User: What surface does the antibody Fv cover on this target, a bacterial AtuA-like ferredoxin-fold domain-containing protein?
Target: MKKLYDIAHSRAGDKGNTLMLSLIPYNEQDYQLLCEKITAEKVKKHLEGIVEGKVIRYELPNISALQFVCYNAMGGGVTTSLSIDTHGKSLSYALLEMKVDM
Starting Fv: VH: QVQLQESGPGLVKPSETLSVTCTVSGGSVDSPPFSWGWIRQPPGKGLEWIGSIAVLGLTGYNPSLKSRVTISVDTSKNQFSLKLSSVTAADTAVYYCARVLGKMTDVEGNTSSTRMDHWGQGTLVTVSS VL: DIQMTQSPSTLSASVGDSVTITCRASQSIYSYLAWYQQKPGKAPKLLIYKASNLASGVPSRFSGSGSGTEFTLTISSLQPDDFATYYCQQLYSLPFTFGQGTKLEIK

Computed backbone of the complex, before any changes:
């Protein structure tokens, strides 16, 4: 059982209350494994304390990456005073803590 | 609804850098579901995928060109650009930009399919002395 | 790299004919294949995605089939507007390679 940070890196960004998380495998050969294992449902469950709305996963095979668009993130009235850079960095680390059943 | 328009130099000398810009209208270059690609076609020949860029600056490049290619985004102008260094006559081609729609899946399992659904008109770049 | 091989390279047909163009992949690409139409001096136009789905605005006389390594584009009841060059493209793994093209000419 590995953590995502062992096989991938992540970037985070936001547009209003919508959180965008990327998941980029270090090796392109792992892209299909990530597609199989890291579903929108698993990400929603993993981030449920932060993301109140939908999670939509976009497969970007032209870049060998996944992107997750998470609606109503942090905007559920919790910590809107936090810096976006700080919050976004924290959430990409949180995503990378997911376990991968290899 | 979305429209893409390439602009390029027309003529580039060998060993210099080829630069082409794609202007996006009717949509946003930093919209999460899309990535933006470059494809080229030498005169009378087939199509070659060059690379793509997505939101957050993520790129994917054709390995055969990777050492010479840079793709970037300028969100303030709603544009993305291609630079290809150290060009030769083999780089003479029509350069196309295109929108790439990724495969989408939500929590309920609703899906869409990956496709390059909108293309620019293309711009010819000739590499010649 | 996954090689995409189209056949035939050139095809002659008359208005009203039905034609089939094939595309073979050097390894399985499952159903991650698109078909494009290109007329001289114009950009490619998406016809079919994921092997068999018609793109928006494409006439139903175009159809696609196949999976794995072998795919077909069928154009029934050819119209004058259909004489063009056709390309397949795999969208399974980088680099996203195209077939070499099939030119459909009027007989």
């Amino acid at each position: 059982m590995k953590k995502l940070y062992d096989i991938a890196h992540s970037r985070a960004g936001d547009k209003g209350n919508t959180l965008m998380l990327s998941l980029i495998p270090y090796n392109e050969q792992d892209y299909q494994l990530l597609c199989e294992k890291i579903t929108a449902e698993k990400v929603k469950k993993h981030l449920e304390g932060i993301v109140e709305g939908k999670v939509i996963r976009y497969e970007l095979p032209n870049i060998s990456a996944l992107q997750f668009v998470c609606y109503n993130a942090m905007g559920g009235g919790v910590t809107t005073s936090l810096s976006i850079d700080t919050h976004g960095k924290s959430l990409s680390y949180a995503l990378l803590e997911m376990k991968v059943d290899m | 609804q979305v429209q893409l328009q390439e602009s390029g130099p027309g003529l580039v000398k060998p060993s210099e850098t080829l630069s082409v810009t794609c202007t996006v209208s009717g949509g946003s270059v930093d919209s999460p579901p899309f990535s933006w690609g470059w494809i080229r076609q030498p005169p009378g020949k087939g199509l070659e995928w060059i690379g793509s860029i997505a939101v957050l600056g993520l790129t994917g490049y054709n390995p055969s060109l990777k050492s010479r290619v840079t793709i970037s985004v300028d969100t303030s102008k709603n544009q993305f650009s291609l630079k290809l260094s150290s060009v030769t006559a083999a780089d003479t081609a029509v350069y196309y930009c295109a929108r790439v729609l990724g495969k989408m899946t939500d929590v309920e399992g609703n899906t869409s399919s990956t496709r390059m659904d909108h293309w620019g008109q293309g711009t010819l770049v000739t590499v010649s002395s | 790299d996954i090689q995409m091989t189209q056949s035939p390279s050139t095809l002659s047909a008359s208005v009203g004919d039905s034609v089939t163009i094939t595309c073979r992949a050097s390894q399985s690409i499952y159903s991650y294949l698109a078909w494009y139409q290109q007329k001289p001096g114009k950009a490619p136009k998406l016809l079919i995605y994921k092997a068999s789905n018609l793109a928006s605005g494409v006439p139903s006389r175009f159809s696609g089939s196949g999976s794995g390594t072998e795919f077909t584009l069928t154009i029934s009841s050819l119209q004058p507007d259909d004489f063009a060059t056709y390309y397949c493209q795999q969208l399974y793994s980088l680099p996203f390679t195209f077939g070499q093209g099939t030119k459909l000419e009027i007989k």

Model: The surface of interest is mostly strands, with a short loop and some helix, though the starting Fv has no reliable placement. All structures and binding effects here, however plausible, are computed rather than measured. Numbering is sequential along each chain, and each variant is compared with the incumbent, the best design so far.

User: Tighter or looser binding after heavy-chain L56T, in CDR-H2?

Model: Looser, by prediction. Neither leucine nor the smaller, polar threonine gives a dependable pose, so contacts cannot say why.

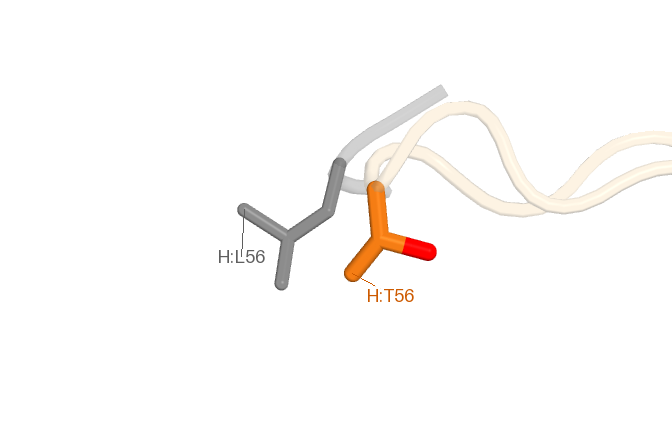
Heavy-chain L56T, old binder laid onto the new pose, with the old side chain gray, the new orange, and no target residue (blue elsewhere) close enough to draw. These views use one predicted model apiece and draw its polar contacts as dashes; the text goes by what most predictions agree on, which may be fewer bonds.

User: Is binding enhanced by heavy-chain L56S?

Model: No, it is predicted to diminish. Serine gives up still more hydrophobic surface, and the placement stays uncertain.

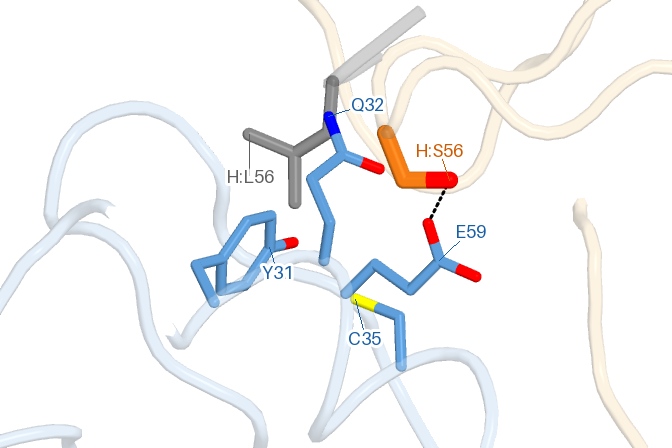
Heavy-chain L56S, old binder laid onto the new pose, with target Y31, Q32, C35 and E59.

User: Would the Fv bind better or worse after heavy-chain G60A, also in CDR-H2?

Model: Worse, the model suggests. Alanine adds a methyl group and restricts the backbone, but there are no trustworthy contacts to interpret.

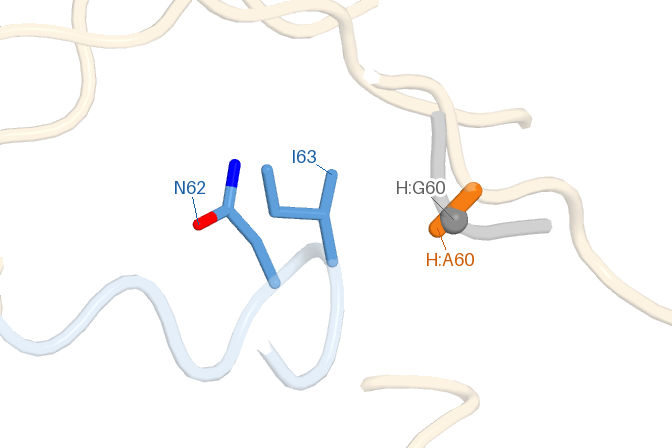
Heavy-chain G60A with target N62 and I63.

User: Tighter or looser after heavy-chain V100Q, in CDR-H3?

Model: Looser, as computed. A longer, polar side chain at the loop's base leaves the pose unresolved and the cause unknown.

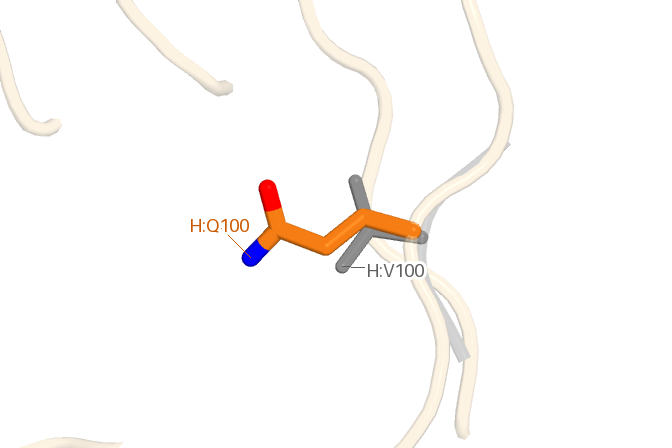
Heavy-chain V100Q, old binder laid onto the new pose, with no target residue in drawing range.

User: Do heavy-chain L56P and G60D together enhance binding?

Model: No, the prediction is weaker binding. Proline constrains CDR-H2 and aspartate adds charge, but their effects cannot be separated, and no clear pose emerges.

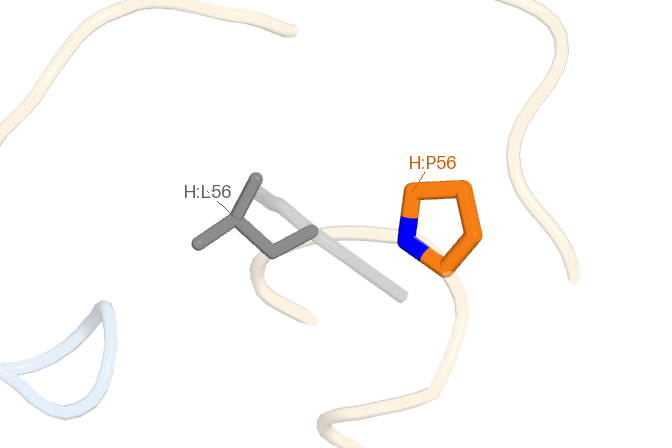
Heavy-chain L56P, old binder laid onto the new pose, with no target residue near enough to show.

User: Better or worse with heavy-chain L58Y, in CDR-H2?

Model: Predicted worse. The placement is as uncertain with the bulky ring as with leucine, so the starting design remains the incumbent.

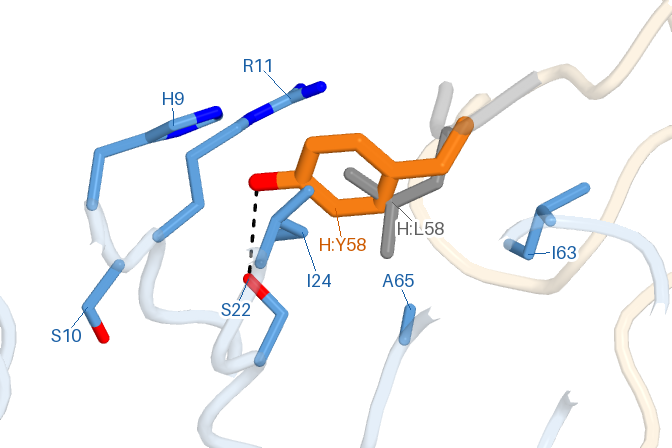
Heavy-chain L58Y with target H9, S10, R11, S22, I24, I63 and A65.

User: Tighter or looser after heavy-chain T105S, in CDR-H3?

Model: Tighter, by prediction, and this becomes the incumbent. A credible pose appears, with the serine's backbone hydrogen-bonded to that of target R57, on a strand. Removing threonine's methyl group may help the loop lie alongside that strand.

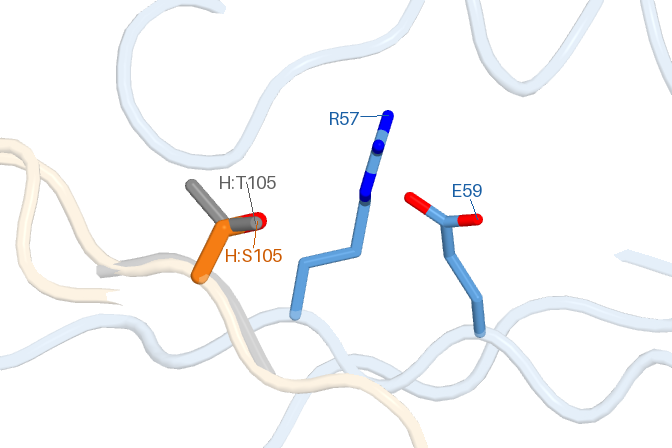
Heavy-chain T105S with target R57 and E59.

User: Is binding enhanced by light-chain F96W, in CDR-L3?

Model: Yes, enhanced in the model, so it is kept. Like phenylalanine, tryptophan rests against target loop residues P61 and N62, and heavy-chain framework W49 now meets N62 too. The larger ring probably fills the space around this loop better.

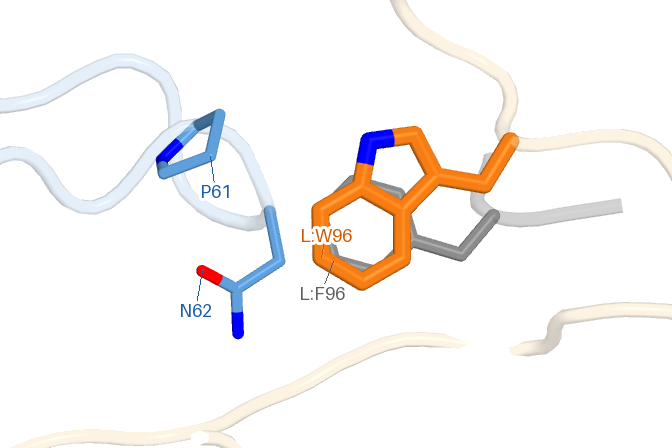
Light-chain F96W with target P61 and N62.

User: Would heavy-chain S105G bind better or worse?

Model: Much worse, the model predicts. The defined pose is lost, including the backbone bond to target R57. Glycine could make that bond but may leave the loop too flexible, whereas threonine may crowd it.

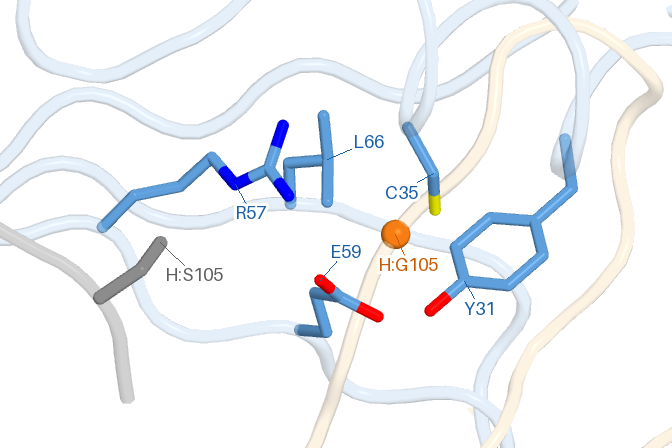
Heavy-chain S105G, laid onto the earlier design's pose, with target Y31, C35, R57, E59 and L66.

User: Tighter or looser after heavy-chain L58I?

Model: Neither, really, as computed, so leucine stays. Isoleucine keeps leucine's contacts with target R11, I24 and I63 but loses S22 and Q67. A backbone hydrogen bond to target Q67 passes from heavy-chain V55 to P32, and heavy-chain D106 meets target I56. These changes appear to balance.

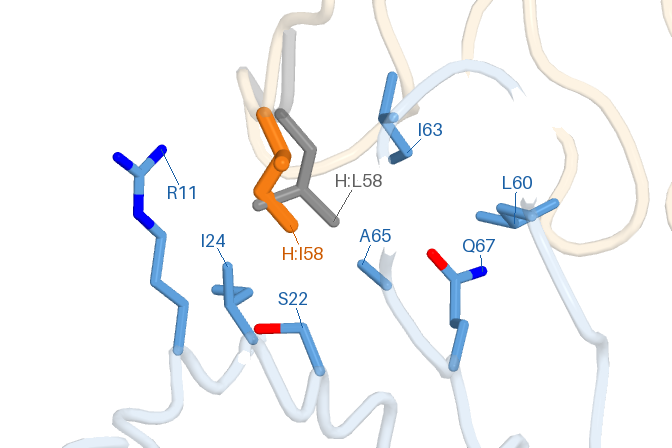
Heavy-chain L58I with target R11, S22, I24, L60, I63, A65 and Q67.

User: Is binding enhanced by heavy-chain P32R, in CDR-H1, plus K103T, in CDR-H3?

Model: No, it is predicted to drop sharply. In the incumbent, the proline leans on target V69, while the lysine lies against target E59, forming a salt bridge and a backbone hydrogen bond. The variant has no reliable pose. Threonine cannot make that salt bridge, but either substitution could be responsible.

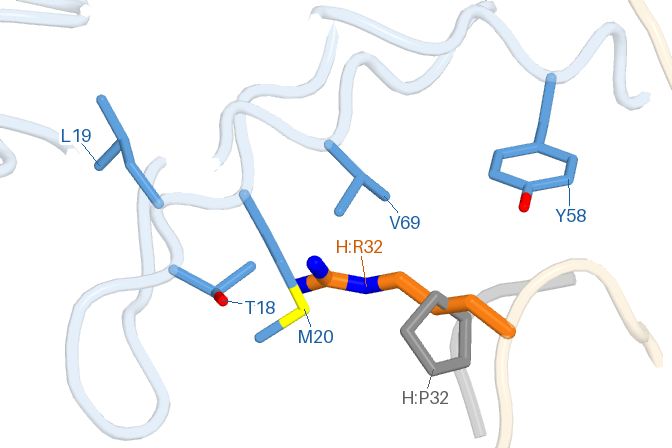
Heavy-chain P32R, laid onto the earlier design's pose, with target T18, L19, M20, Y58 and V69.

User: Better or worse with heavy-chain L56M and G60S?

Model: Far worse, by prediction. The leucine sits against target R11 and A12, its backbone hydrogen-bonded to R11, and the glycine grazes target N62 and I63. The variant loses that placement. Flexible methionine may fit less snugly, or serine may lack room; the pair cannot tell us which.

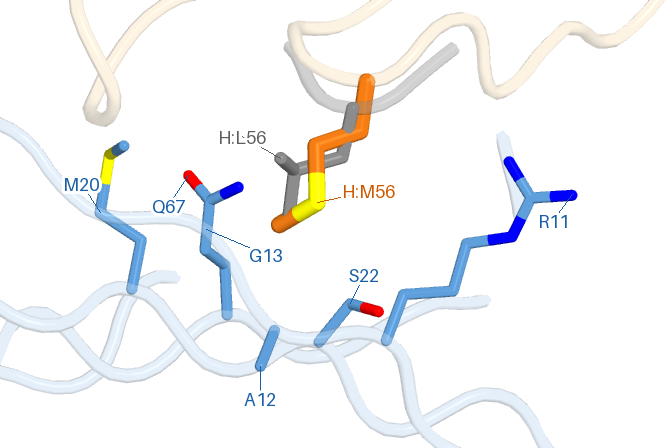
Heavy-chain L56M with target R11, A12, G13, M20, S22 and Q67.

User: Tighter or looser after heavy-chain L58T?

Model: Much looser in the model, with no settled pose. Threonine is probably too small and polar to cover the patch around target I24 and I63. Since isoleucine is tolerated and tyrosine fared poorly in the starting design, a medium aliphatic side chain seems to suit.

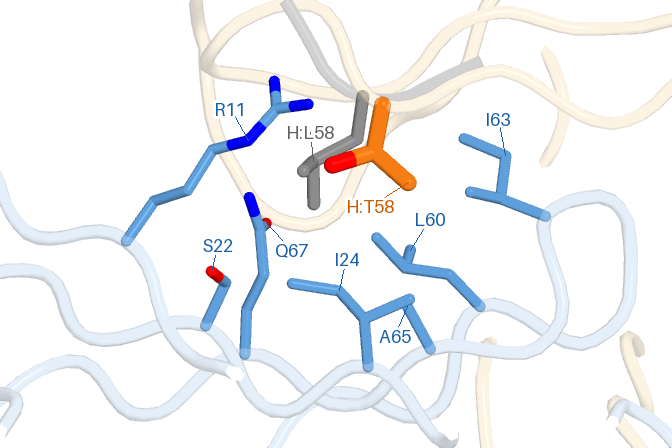
Heavy-chain L58T, laid onto the earlier design's pose, with target R11, S22, I24, L60, I63, A65 and Q67.

User: Is binding enhanced by heavy-chain M104R, in CDR-H3?

Model: Yes, enhanced as computed, making a new incumbent. Arginine's long chain keeps methionine's contacts with target I56 and Y58, and heavy-chain S105 gains a hydrogen bond to target R57. Yet the new charge lies near positive target K54, and heavy-chain W49 loses target N62, K103 its salt bridge, and V107 target A40. The contacts do not fully explain the gain.

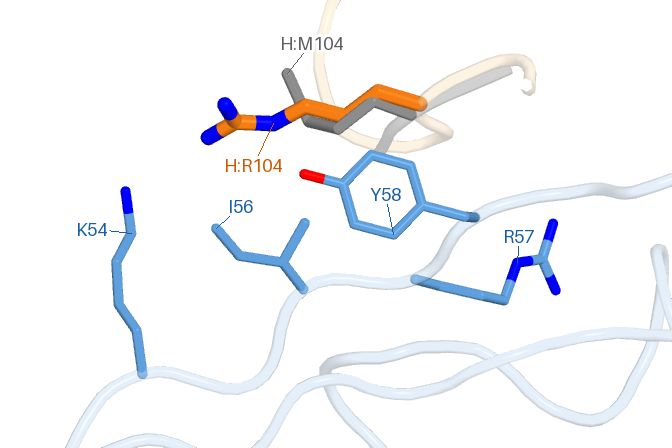
Heavy-chain M104R with target K54, I56, R57 and Y58.

User: Would heavy-chain G60W bind better or worse?

Model: Far worse, the prediction says, and the pose becomes uncertain. Glycine only brushes target N62 and I63, but that need not mean spare room. Every replacement tried here, alone or paired, fares worse, suggesting tight space or a backbone that needs glycine.

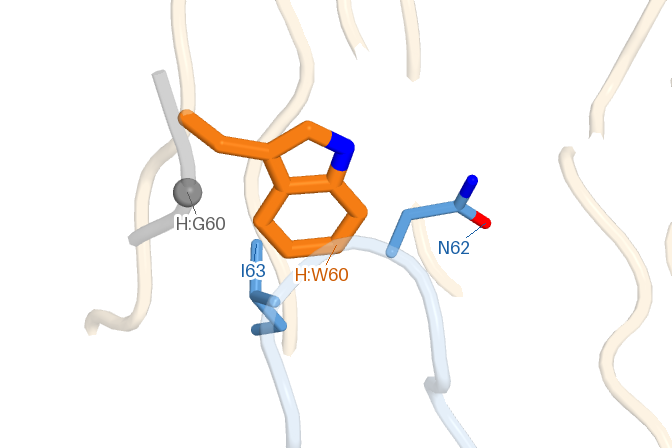
Heavy-chain G60W with target N62 and I63.

User: Tighter or looser after heavy-chain P33A, in CDR-H1, with G102L, in CDR-H3?

Model: Much tighter, by prediction, and both are carried forward. Alanine keeps proline's contact with target Y58. Where glycine only skimmed target Y58, E59 and L60, leucine nestles against Y58 and L60. Heavy-chain A54, V55 and W49 gain packing with target L60, Q67 and N62, respectively, while heavy-chain S105 loses its extra hydrogen bond and T114 leaves target P61. Covering hydrophobic surface plausibly helps, but neither substitution is tested alone.

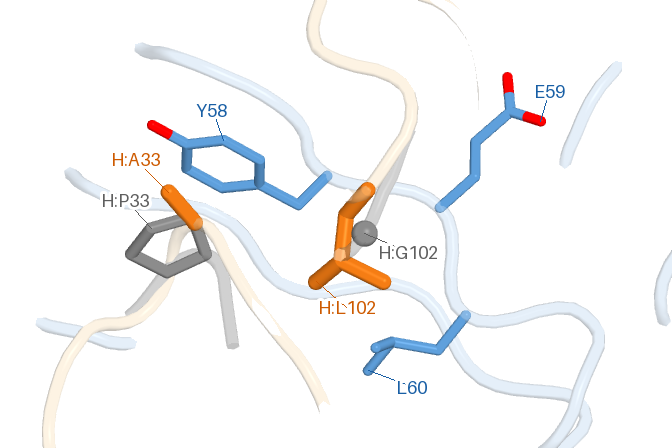
Heavy-chain G102L and P33A with target Y58, E59 and L60.

User: Is binding enhanced by heavy-chain G57A, in CDR-H2?

Model: No, it is predicted to be greatly diminished. Glycine's backbone hydrogen-bonds to target R11, whereas alanine makes no consistent target contact, and heavy-chain V55 loses its packing against target Q67. The turn may require a shape that glycine adopts more easily.

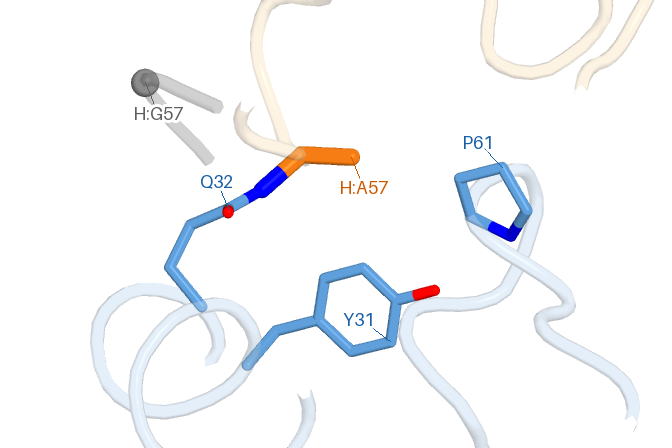
Heavy-chain G57A, old binder laid onto the new pose, with target Y31, Q32 and P61.

User: Which design is best overall?

Model: The one carrying heavy-chain P33A, G102L, M104R and T105S with light-chain F96W. It is predicted to bind far better than the start, through a confidently modelled interface.
Final Fv: VH: QVQLQESGPGLVKPSETLSVTCTVSGGSVDSPAFSWGWIRQPPGKGLEWIGSIAVLGLTGYNPSLKSRVTISVDTSKNQFSLKLSSVTAADTAVYYCARVLLKRSDVEGNTSSTRMDHWGQGTLVTVSS VL: DIQMTQSPSTLSASVGDSVTITCRASQSIYSYLAWYQQKPGKAPKLLIYKASNLASGVPSRFSGSGSGTEFTLTISSLQPDDFATYYCQQLYSLPWTFGQGTKLEIK

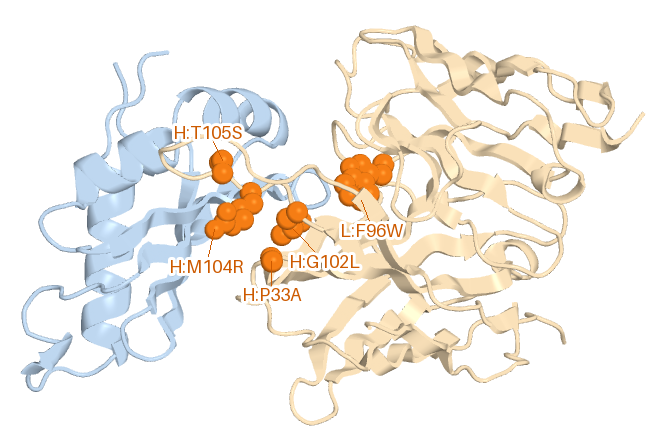
The final complex, target pale blue and binder pale orange, with side chains that differ from the start as orange spheres.

User: What does this target want from a binder?

Model: The predictions favor a CDR-H3 that follows the target strand from I56 to L60. Heavy-chain K103 and S105 bond to the backbone of target E59 and R57, with the lysine also pairing with E59's charge. Long R104 covers target I56 and Y58, and hydrophobic L102, introduced with small A33, covers Y58 and L60.

In CDR-H2, they favor heavy-chain L56 against target R11, A12 and M20, leucine or isoleucine at 58 against target I24 and I63, and glycines at 57 and 60. The target's P61–N62 loop suits a large aromatic, light-chain W96, while heavy-chain S35 and S52 hydrogen-bond to N62.

They disfavor replacing those glycines, small polar residues at heavy-chain 56 or 58, tyrosine at 58, glutamine at 100, threonine or glycine at 105, and the P32R–K103T pair.